Designing a nanobody against the sulfur carrier protein ThiS from Shewanella

Target sequence: MINIFINDEIEQVELETCLYNVLEAYASKKGIKLAAIAVAVNGSVVPRATWQQTQCQANDKLELFSVVAGG

Starting nanobody, numbered sequentially rather than by an antibody scheme: QVQLVESGGGLVQPGGSLRLSCAASGFTFSNYVEGWFRQDPGKEREFVAALWSAGGSTAYADSVKGRFTISRDNAKNTLYLQMNNPKPEDTAVYYCARRPLSRDGGGSSGKMYWGQGTQVTVSS

Computed backbone of the complex, before any changes:
């Protein structure tokens, strides 16, 4: 398990987990559609087409732009 | 206090163009992501485009990539969405939004700030 940060919240993910899986799990947990997310990792935007080939590293800082579920 | 005000919406024909504006005022944070969402009646808001203030990186929804361009005029503190070659399915209320980004892990609420929305209608 490694720690990453999603919008300043610490999350634990398995080593070598791809960004797609991290985002899918987060979106499911928050009730957000995966299609409604844009992400930058450590200040660099990661295109949606590359999420499955992008692995998260320890202490990665993910910045999401998404609609928060609710109401 | 803080405010986002959208403008530039209206009726446009397929194959035409329209530029939306979002004037921001009262914000004190310098590191943020801003962008556009849209919503049909009775549906959830969907992501359209985003721009990170640091570095100027952009992201687009697949449905608008290559047709819409997000940009910013820093002197006017105004965000733009250039809508080229709009299609009837682009008809929606367009909302501009801004979210502060933490730089040092000190924590913030991560609150999204929203405008009131501007209607874009693409005639069939």
């Amino acid at each position: 398990m490694i720690n990453i940060f999603i919008n300043d919240e610490i999350e634990q993910v398995e080593l070598e987990t791809c960004l797609y899986n991290v985002l899918e799990a987060y979106a499911s947990k928050k009730g957000i559609k995966l299609a409604a997310i844009a992400v930058a990792v450590n200040g660099s935007v990661v295109p949606r087409a590359t999420w499955q080939q992008t692995q998260c590293q320890a202490n990665d800082k993910l910045e999401l732009f998404s609609v928060v579920a609710g109401g | 206090q803080v405010q986002l005000v959208e403008s530039g919406g209206g009726l446009v024909q397929p194959g035409g163009s329209l530029r939306l504006s979002c004037a921001a005022s009262g914000f004190t944070f310098s590191n943020y992501v801003e962008g556009w969402f849209r919503q049909d009646p009775g549906k959830e808001r969907e992501f359209v485009a985003a721009l990170w203030s640091a570095g100027g990186s952009t992201a687009y929804a697949d449905s608008v990539k290559g047709r819409f361009t997000i940009s910013r005029d820093n002197a006017k503190n105004t965000l733009y969405l250039q809508m080229n070659n709009p299609k009837p399915e682009d008809t929606a209320v367009y909302y501009c939004a801004r979210r502060p980004l933490s730089r040092d892990g000190g924590g913030s609420s991560g609150k999204m700030y929203w405008g009131q929305g501007t209607q874009v209608t693409v005639s069939s």

All structures and binding outcomes here are computed predictions, with no affinity measurements behind them.

1. What do S102D and S108Y do in the binder's CDR3? Result: The variant ranks about level with the starting design, which remains the incumbent. S102 hydrogen-bonds to target D8 and, through its backbone, to target K61, while S108 only grazes target D8. Neither replacement keeps a steady contact, so these interactions seem dispensable in the starting design.

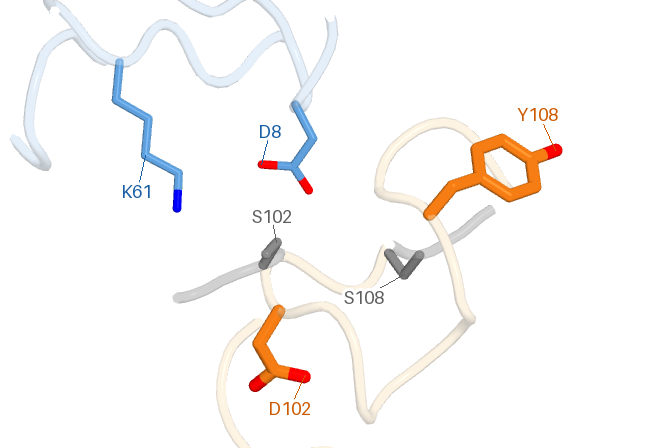
S102D and S108Y near target D8 and K61, with old side chains gray, new ones orange and target residues blue. Throughout, dashed lines are the polar contacts of just the one model drawn; the discussion ignores those that don't recur across predictions.

2. How does the binder fare with E34Y and G35L in CDR1, A59I in CDR2 and A97W in CDR3? Result: It ranks worse, and no reliable binding pose emerges. In the incumbent, A97 rests against target F65, E34 and G35 brush that ring, and A59 brushes target A38 and V45. Every replacement is larger, so crowding is a plausible cause.

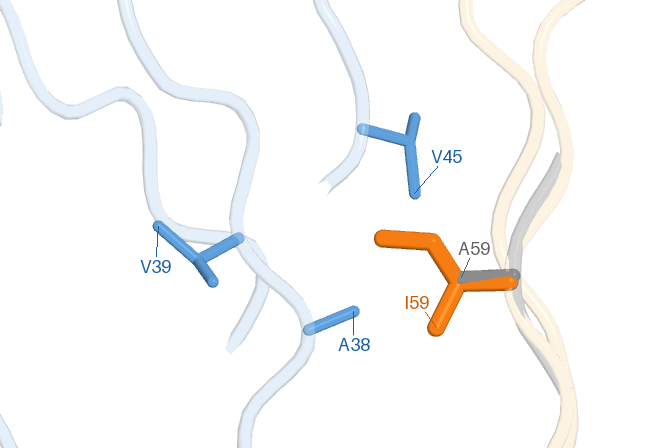
A59I overlaid on the incumbent's pose, with target A38, V39 and V45.

3. What follows from V33F and G35Y in CDR1, with W52H and T58W in CDR2? Result: Computed binding goes down, and the pose becomes uncertain. V33 and G35 lie by target F65, and T58 grazes target V45. W52 covers target A38, V39, A40 and V45, a nonpolar patch that a smaller, more polar histidine may suit less well, although the added bulk elsewhere could also be responsible.

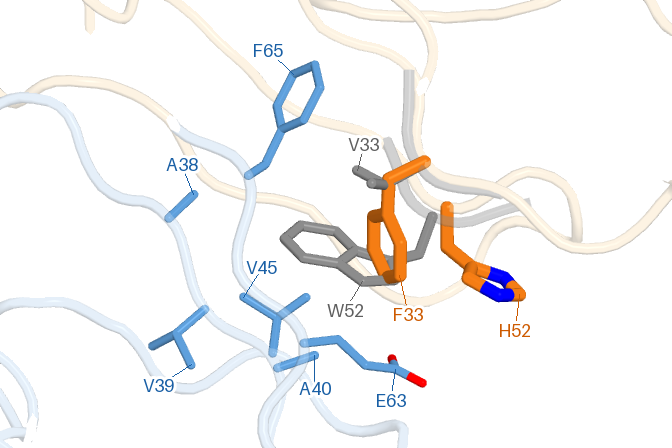
W52H and V33F overlaid on the incumbent's pose, with target A38–A40, V45, E63 and F65.

4. What about G55K and G56D in CDR2, with L101F and S109G in CDR3? Result: The variant is predicted to bind more tightly and becomes the incumbent. Positions 55 and 109, previously without steady contacts, now engage: K55 hydrogen-bonds to the backbone of target N42 and lies against target G43, and G109 makes a backbone hydrogen bond with target N7. F101 keeps leucine's contact with target E63 and also reaches target N7, while D56 stays clear.

Elsewhere, binder N31 and W52 gain hydrogen bonds to target E63, binder E44 forms a salt bridge with target K33, and binder F47 leaves target A36. The broader interface probably helps, but no single change can take the credit.

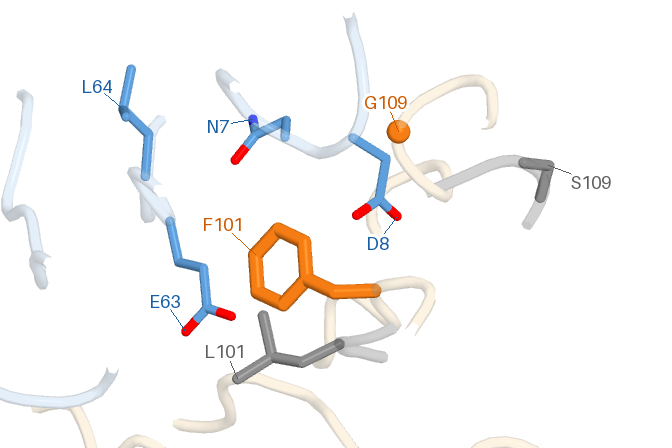
L101F and S109G beside target N7, D8, E63 and L64.

5. How do F101S, S102D, D104Y and G107T affect CDR3? Result: This is a poorer predicted binder, with no dependable pose. Serine removes the ring that meets target N7 and E63, and aspartate puts a negative charge where S102 bonds to target D8. D104 only skims target K61, whereas the backbone of G107 bonds to target D8 and E9. Several of the changes could therefore contribute.

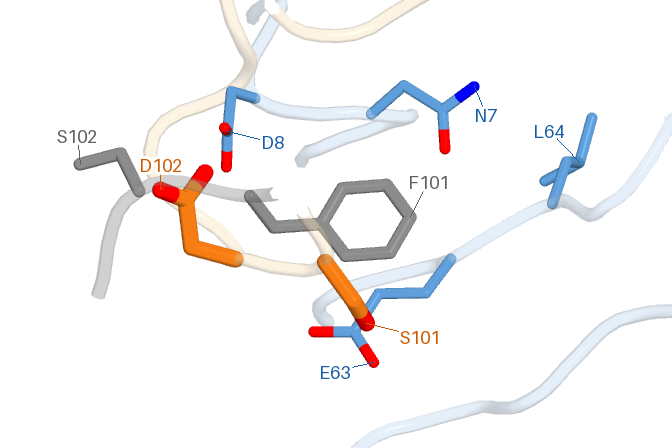
S102D and F101S overlaid on the incumbent's pose, with target N7, D8, E63 and L64.

6. What happens with A59V in CDR2 and F101W, R103V and G105P in CDR3? Result: The design ranks worse, and its placement is unresolved. In the incumbent, A59 touches target V45, the backbone of R103 bonds to target K61, and G105 skims target F5, D8 and K61. Proline may restrict the loop, or tryptophan may be too large beside target N7 and E63.

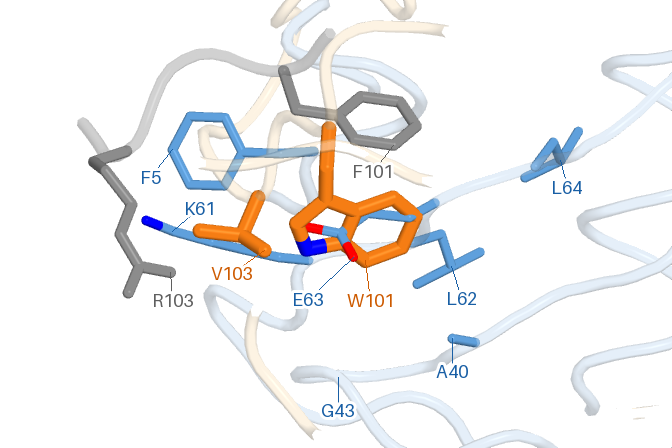
F101W and R103V overlaid on the incumbent's pose, with target F5, A40, G43 and K61–L64.

7. Where do G35L, A59G, G105S and G109S leave the binder? Result: Computed binding goes down sharply, without a trustworthy pose. Leucine adds bulk near target F65, and A59G removes the methyl group touching target V45. The serines replace CDR3 glycines near target N7 and D8, possibly disfavoring the backbone shape that bonds G109 to target N7.

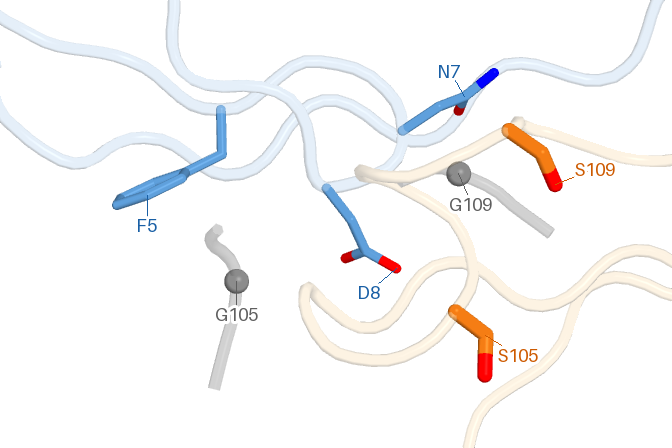
G109S and G105S overlaid on the incumbent's pose, with target F5, N7 and D8.

8. What is the effect of F101R and D104W in CDR3? Result: The pair is predicted to bind more weakly and yields no convincing pose. Arginine could in principle pair with target E63, but it gives up the flat ring lying against that residue and target N7. Tryptophan also adds bulk near target K61, so the cause stays open.

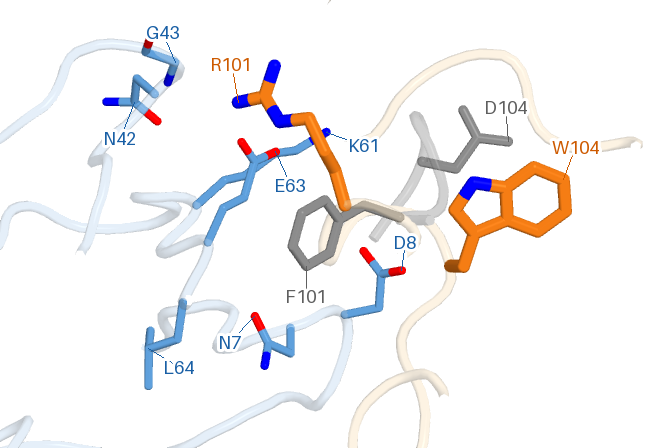
F101R and D104W overlaid on the incumbent's pose, with target N7, D8, N42, G43, K61, E63 and L64.

9. How does A50Q in CDR2 combine with D104P and G109Y in CDR3? Result: The variant ranks far worse, with no reliable pose. A50 sits against target F65, where a longer, polar glutamine probably fits badly. Proline near target K61 and tyrosine in place of the glycine bonded to target N7 may also distort the loop.

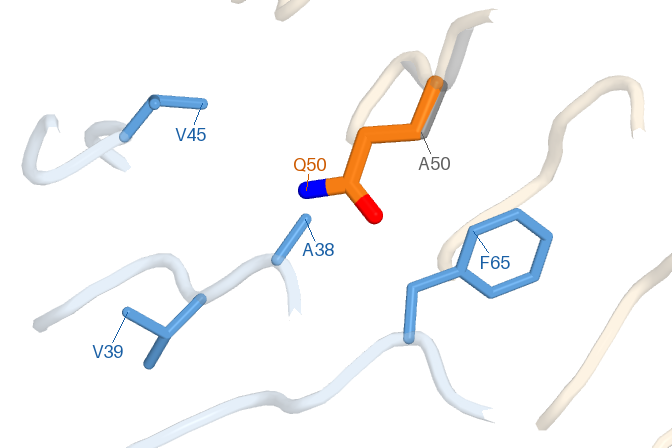
A50Q overlaid on the incumbent's pose, with target A38, V39, V45 and F65.

10. What comes of S57E in CDR2 and S102K in CDR3? Result: Computed binding is essentially unchanged, so the incumbent stays. Like serine, E57 lies against target S44 and V45 and hydrogen-bonds to the latter's backbone. K102 keeps the backbone bond to target D8. Framework contacts gained with target V67 and A36 may offset those that binder K55, A59 and G106 lose.

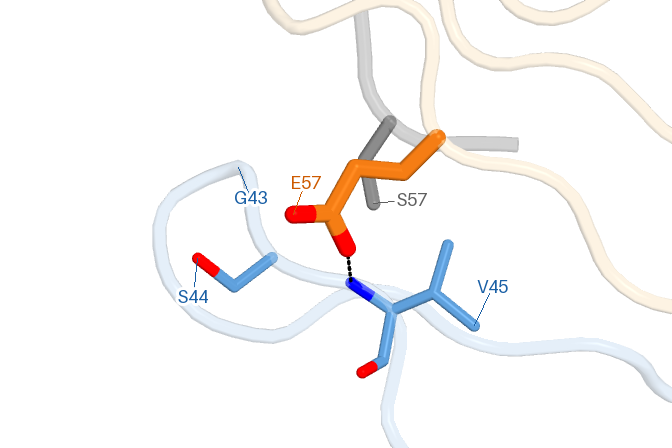
S57E beside target G43, S44 and V45.

11. What if S57A is joined by S102D and G107T? Result: The variant ranks worse. A57 still touches target V45 but loses the hydrogen bond and the contact with target S44. D102 keeps its backbone bond to target D8 while bringing like charges together, and T107 gives up the bonds to target D8 and E9. Binder W52 and K55 lose hydrogen bonds too, suggesting a wider loosening.

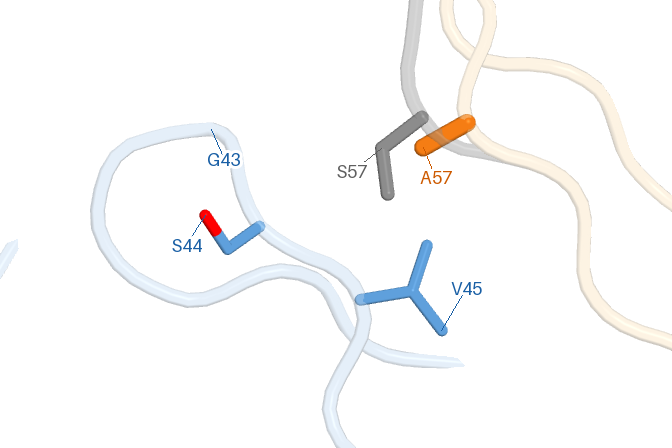
S57A beside target G43, S44 and V45.

12. How do W52F in CDR2 and G107T in CDR3 compare with the incumbent? Result: They rank about the same and are not kept. F52 still covers target A38 through A40 and V45, though it loses target F65 and the bond to the backbone of target E63. Binder positions 106 and 107 lose their backbone bonds. An aromatic ring at 52 seems sufficient, and G107T alone probably does not explain variant 11.

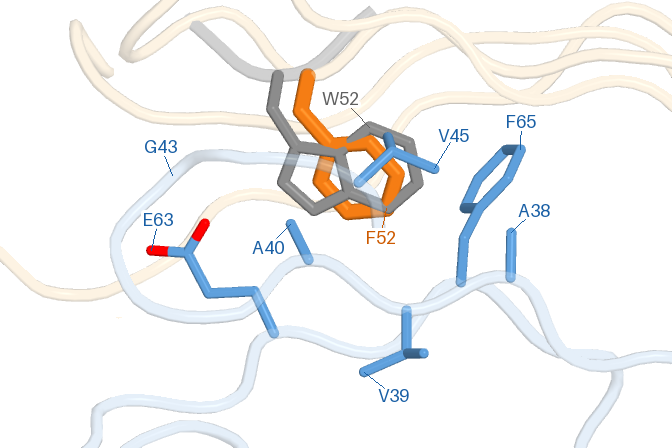
W52F with target A38–A40, G43, V45, E63 and F65.

13. What do E34L in CDR1 and A97Y in CDR3 bring? Result: The design is a much poorer predicted binder, and its pose is uncertain. E34 scarcely meets target F65, while A97 sits directly against it. As with tryptophan in variant 2, a large ring at 97 may occupy space that the target's ring needs.

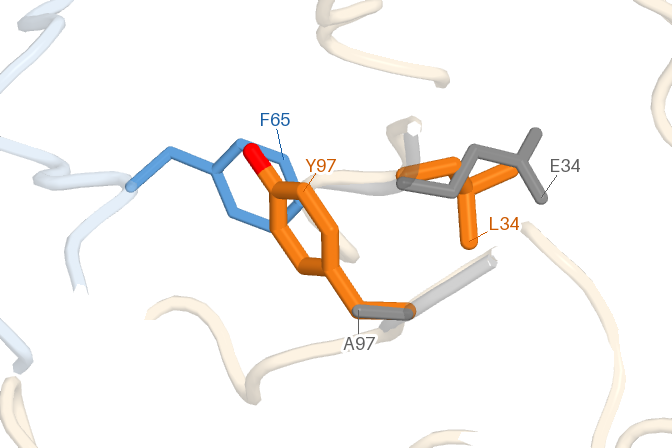
A97Y and E34L overlaid on the incumbent's pose, with target F65.

14. What happens when CDR3 takes D104Y and S108K? Result: Computed binding goes up, making this the incumbent. The contacts do little to explain it: Y104 only grazes target F5 and K61, where aspartate grazed the latter, and K108 only grazes target D8. Removing a negative charge and adding a positive one may suit the nearby acidic target residues D8 and E9.

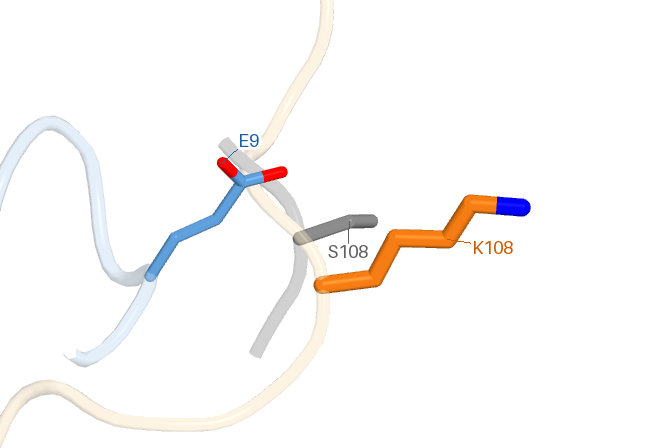
S108K near target E9.

15. How does CDR1 respond to F29S, N31D and E34I? Result: The variant ranks better and takes over as incumbent. N31 hydrogen-bonded to target E63, whereas D31 forms a salt bridge with target K61, despite lying near the like charge of target E63. Position 29 still has no steady contact, and 34 still just brushes target F65. The salt bridge is a plausible source of the gain, but it is not tested alone.

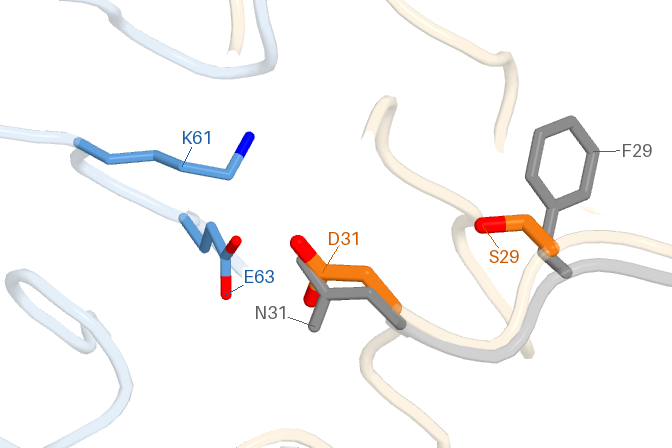
N31D and F29S, with target K61 and E63.

16. What follows from I34L in CDR1 with S102L and G109D in CDR3? Result: The binder is predicted to bind much more weakly. L34 brushes target F65 as isoleucine does. L102 lies against target D8 and keeps its backbone bond there, but loses serine's side-chain bond and the bond to target K61. D109 loses glycine's light contacts with target N7, D8 and E9, perhaps through charge repulsion. Binder G106 also releases target D8, and a new bond from binder K55 to target S44 does not compensate.

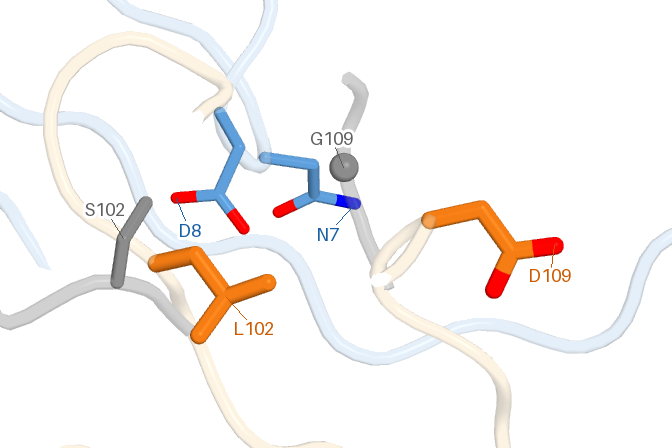
S102L and G109D near target N7 and D8.

17. What do A59L in CDR2 and G110F in CDR3 do? Result: Computed binding goes down. Leucine adds target A38 to alanine's contact with target V45, but binder F47 loses target A38, so the larger side chain may simply displace a neighbor. F110 grazes target D8 as glycine does, while binder G107 loses its backbone bond there.

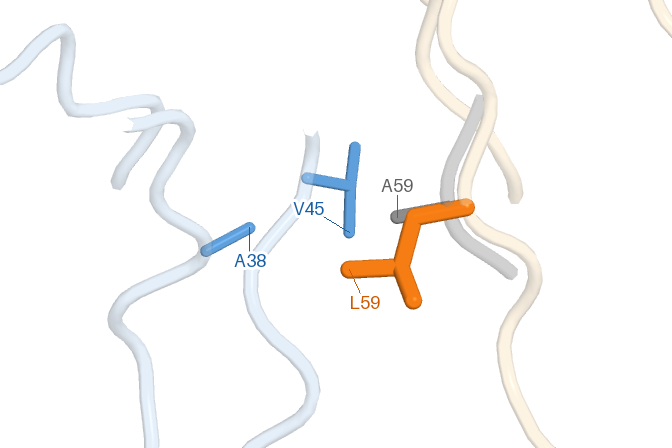
A59L beside target A38 and V45.

18. How does the design fare with W52R in CDR2 and F101R, G106F and G109H in CDR3? Result: It ranks far worse, with no credible pose. Arginines replace the ring covering the target's nonpolar patch around A38 and the ring meeting target N7, D8 and E63. Bulky residues also replace glycines close to target D8. Both lost packing and a reshaped loop are plausible causes.

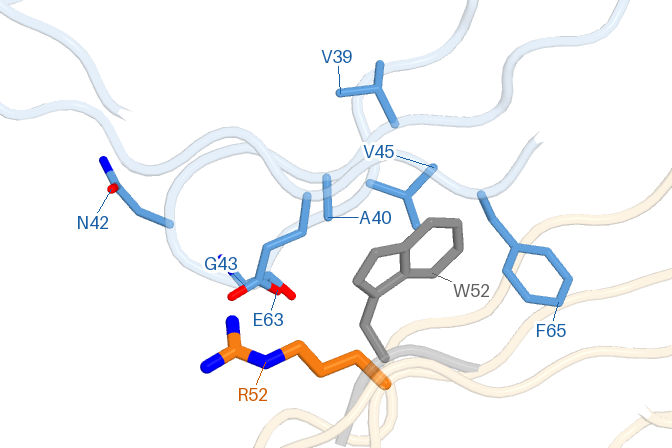
W52R overlaid on the incumbent's pose, with target V39, A40, N42, G43, V45, E63 and F65.

19. What is the effect of S57A in CDR2 with G106A in CDR3? Result: The variant is a poorer predicted binder. As in variant 11, A57 loses target S44 and the hydrogen bond to the backbone of target V45. A106 merely skims target F5 and D8, whereas glycine's backbone bonds to the latter. Either loss could matter.

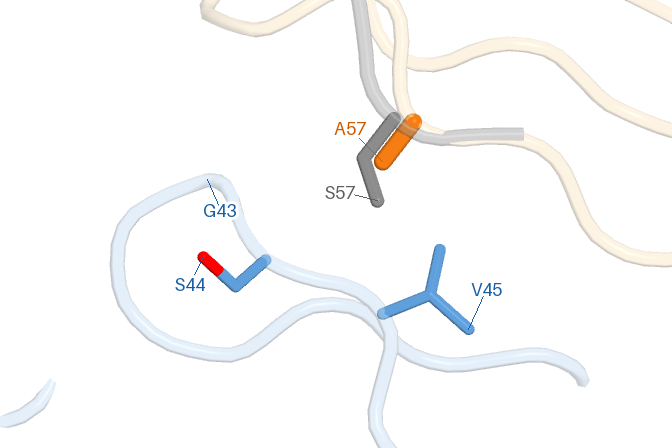
S57A beside target G43, S44 and V45.

The best design overall is variant 15, which ranks far better than the start and has a confidently predicted interface. It carries F29S, N31D, E34I, G55K, G56D, L101F, D104Y, S108K and S109G.

Final sequence: QVQLVESGGGLVQPGGSLRLSCAASGFTSSDYVIGWFRQDPGKEREFVAALWSAKDSTAYADSVKGRFTISRDNAKNTLYLQMNNPKPEDTAVYYCARRPFSRYGGGKGGKMYWGQGTQVTVSS

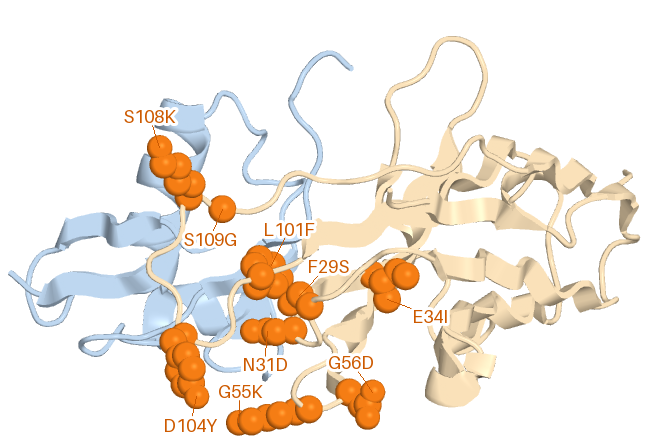
The final complex, with the target pale blue, the binder pale orange and side chains differing from the start as orange spheres.

The predictions favor a binder that encloses target F65 with V33, F37, F47, A50, W52, A97 and M112, keeping positions 35, 50 and 97 small. Along the target's A38–A40 strand and V45, they favor an aromatic ring at binder position 52, alanine at 59 and a hydrogen-bonding side chain at 57, either serine or glutamate.

Around this core, the favored design pairs binder D31 with target K61, E44 with target K33, and K55 with the backbone of target N42. Its CDR3 sets F101 against target N7, D8 and E63, and bonds to target D8 through S102, G106 and G107.

Since changes come in groups, the cautions are inferences. The predictions argue against crowding target F65, replacing the rings at binder positions 52 and 101 with arginine, and giving up the glycines at 105, 106 and 109.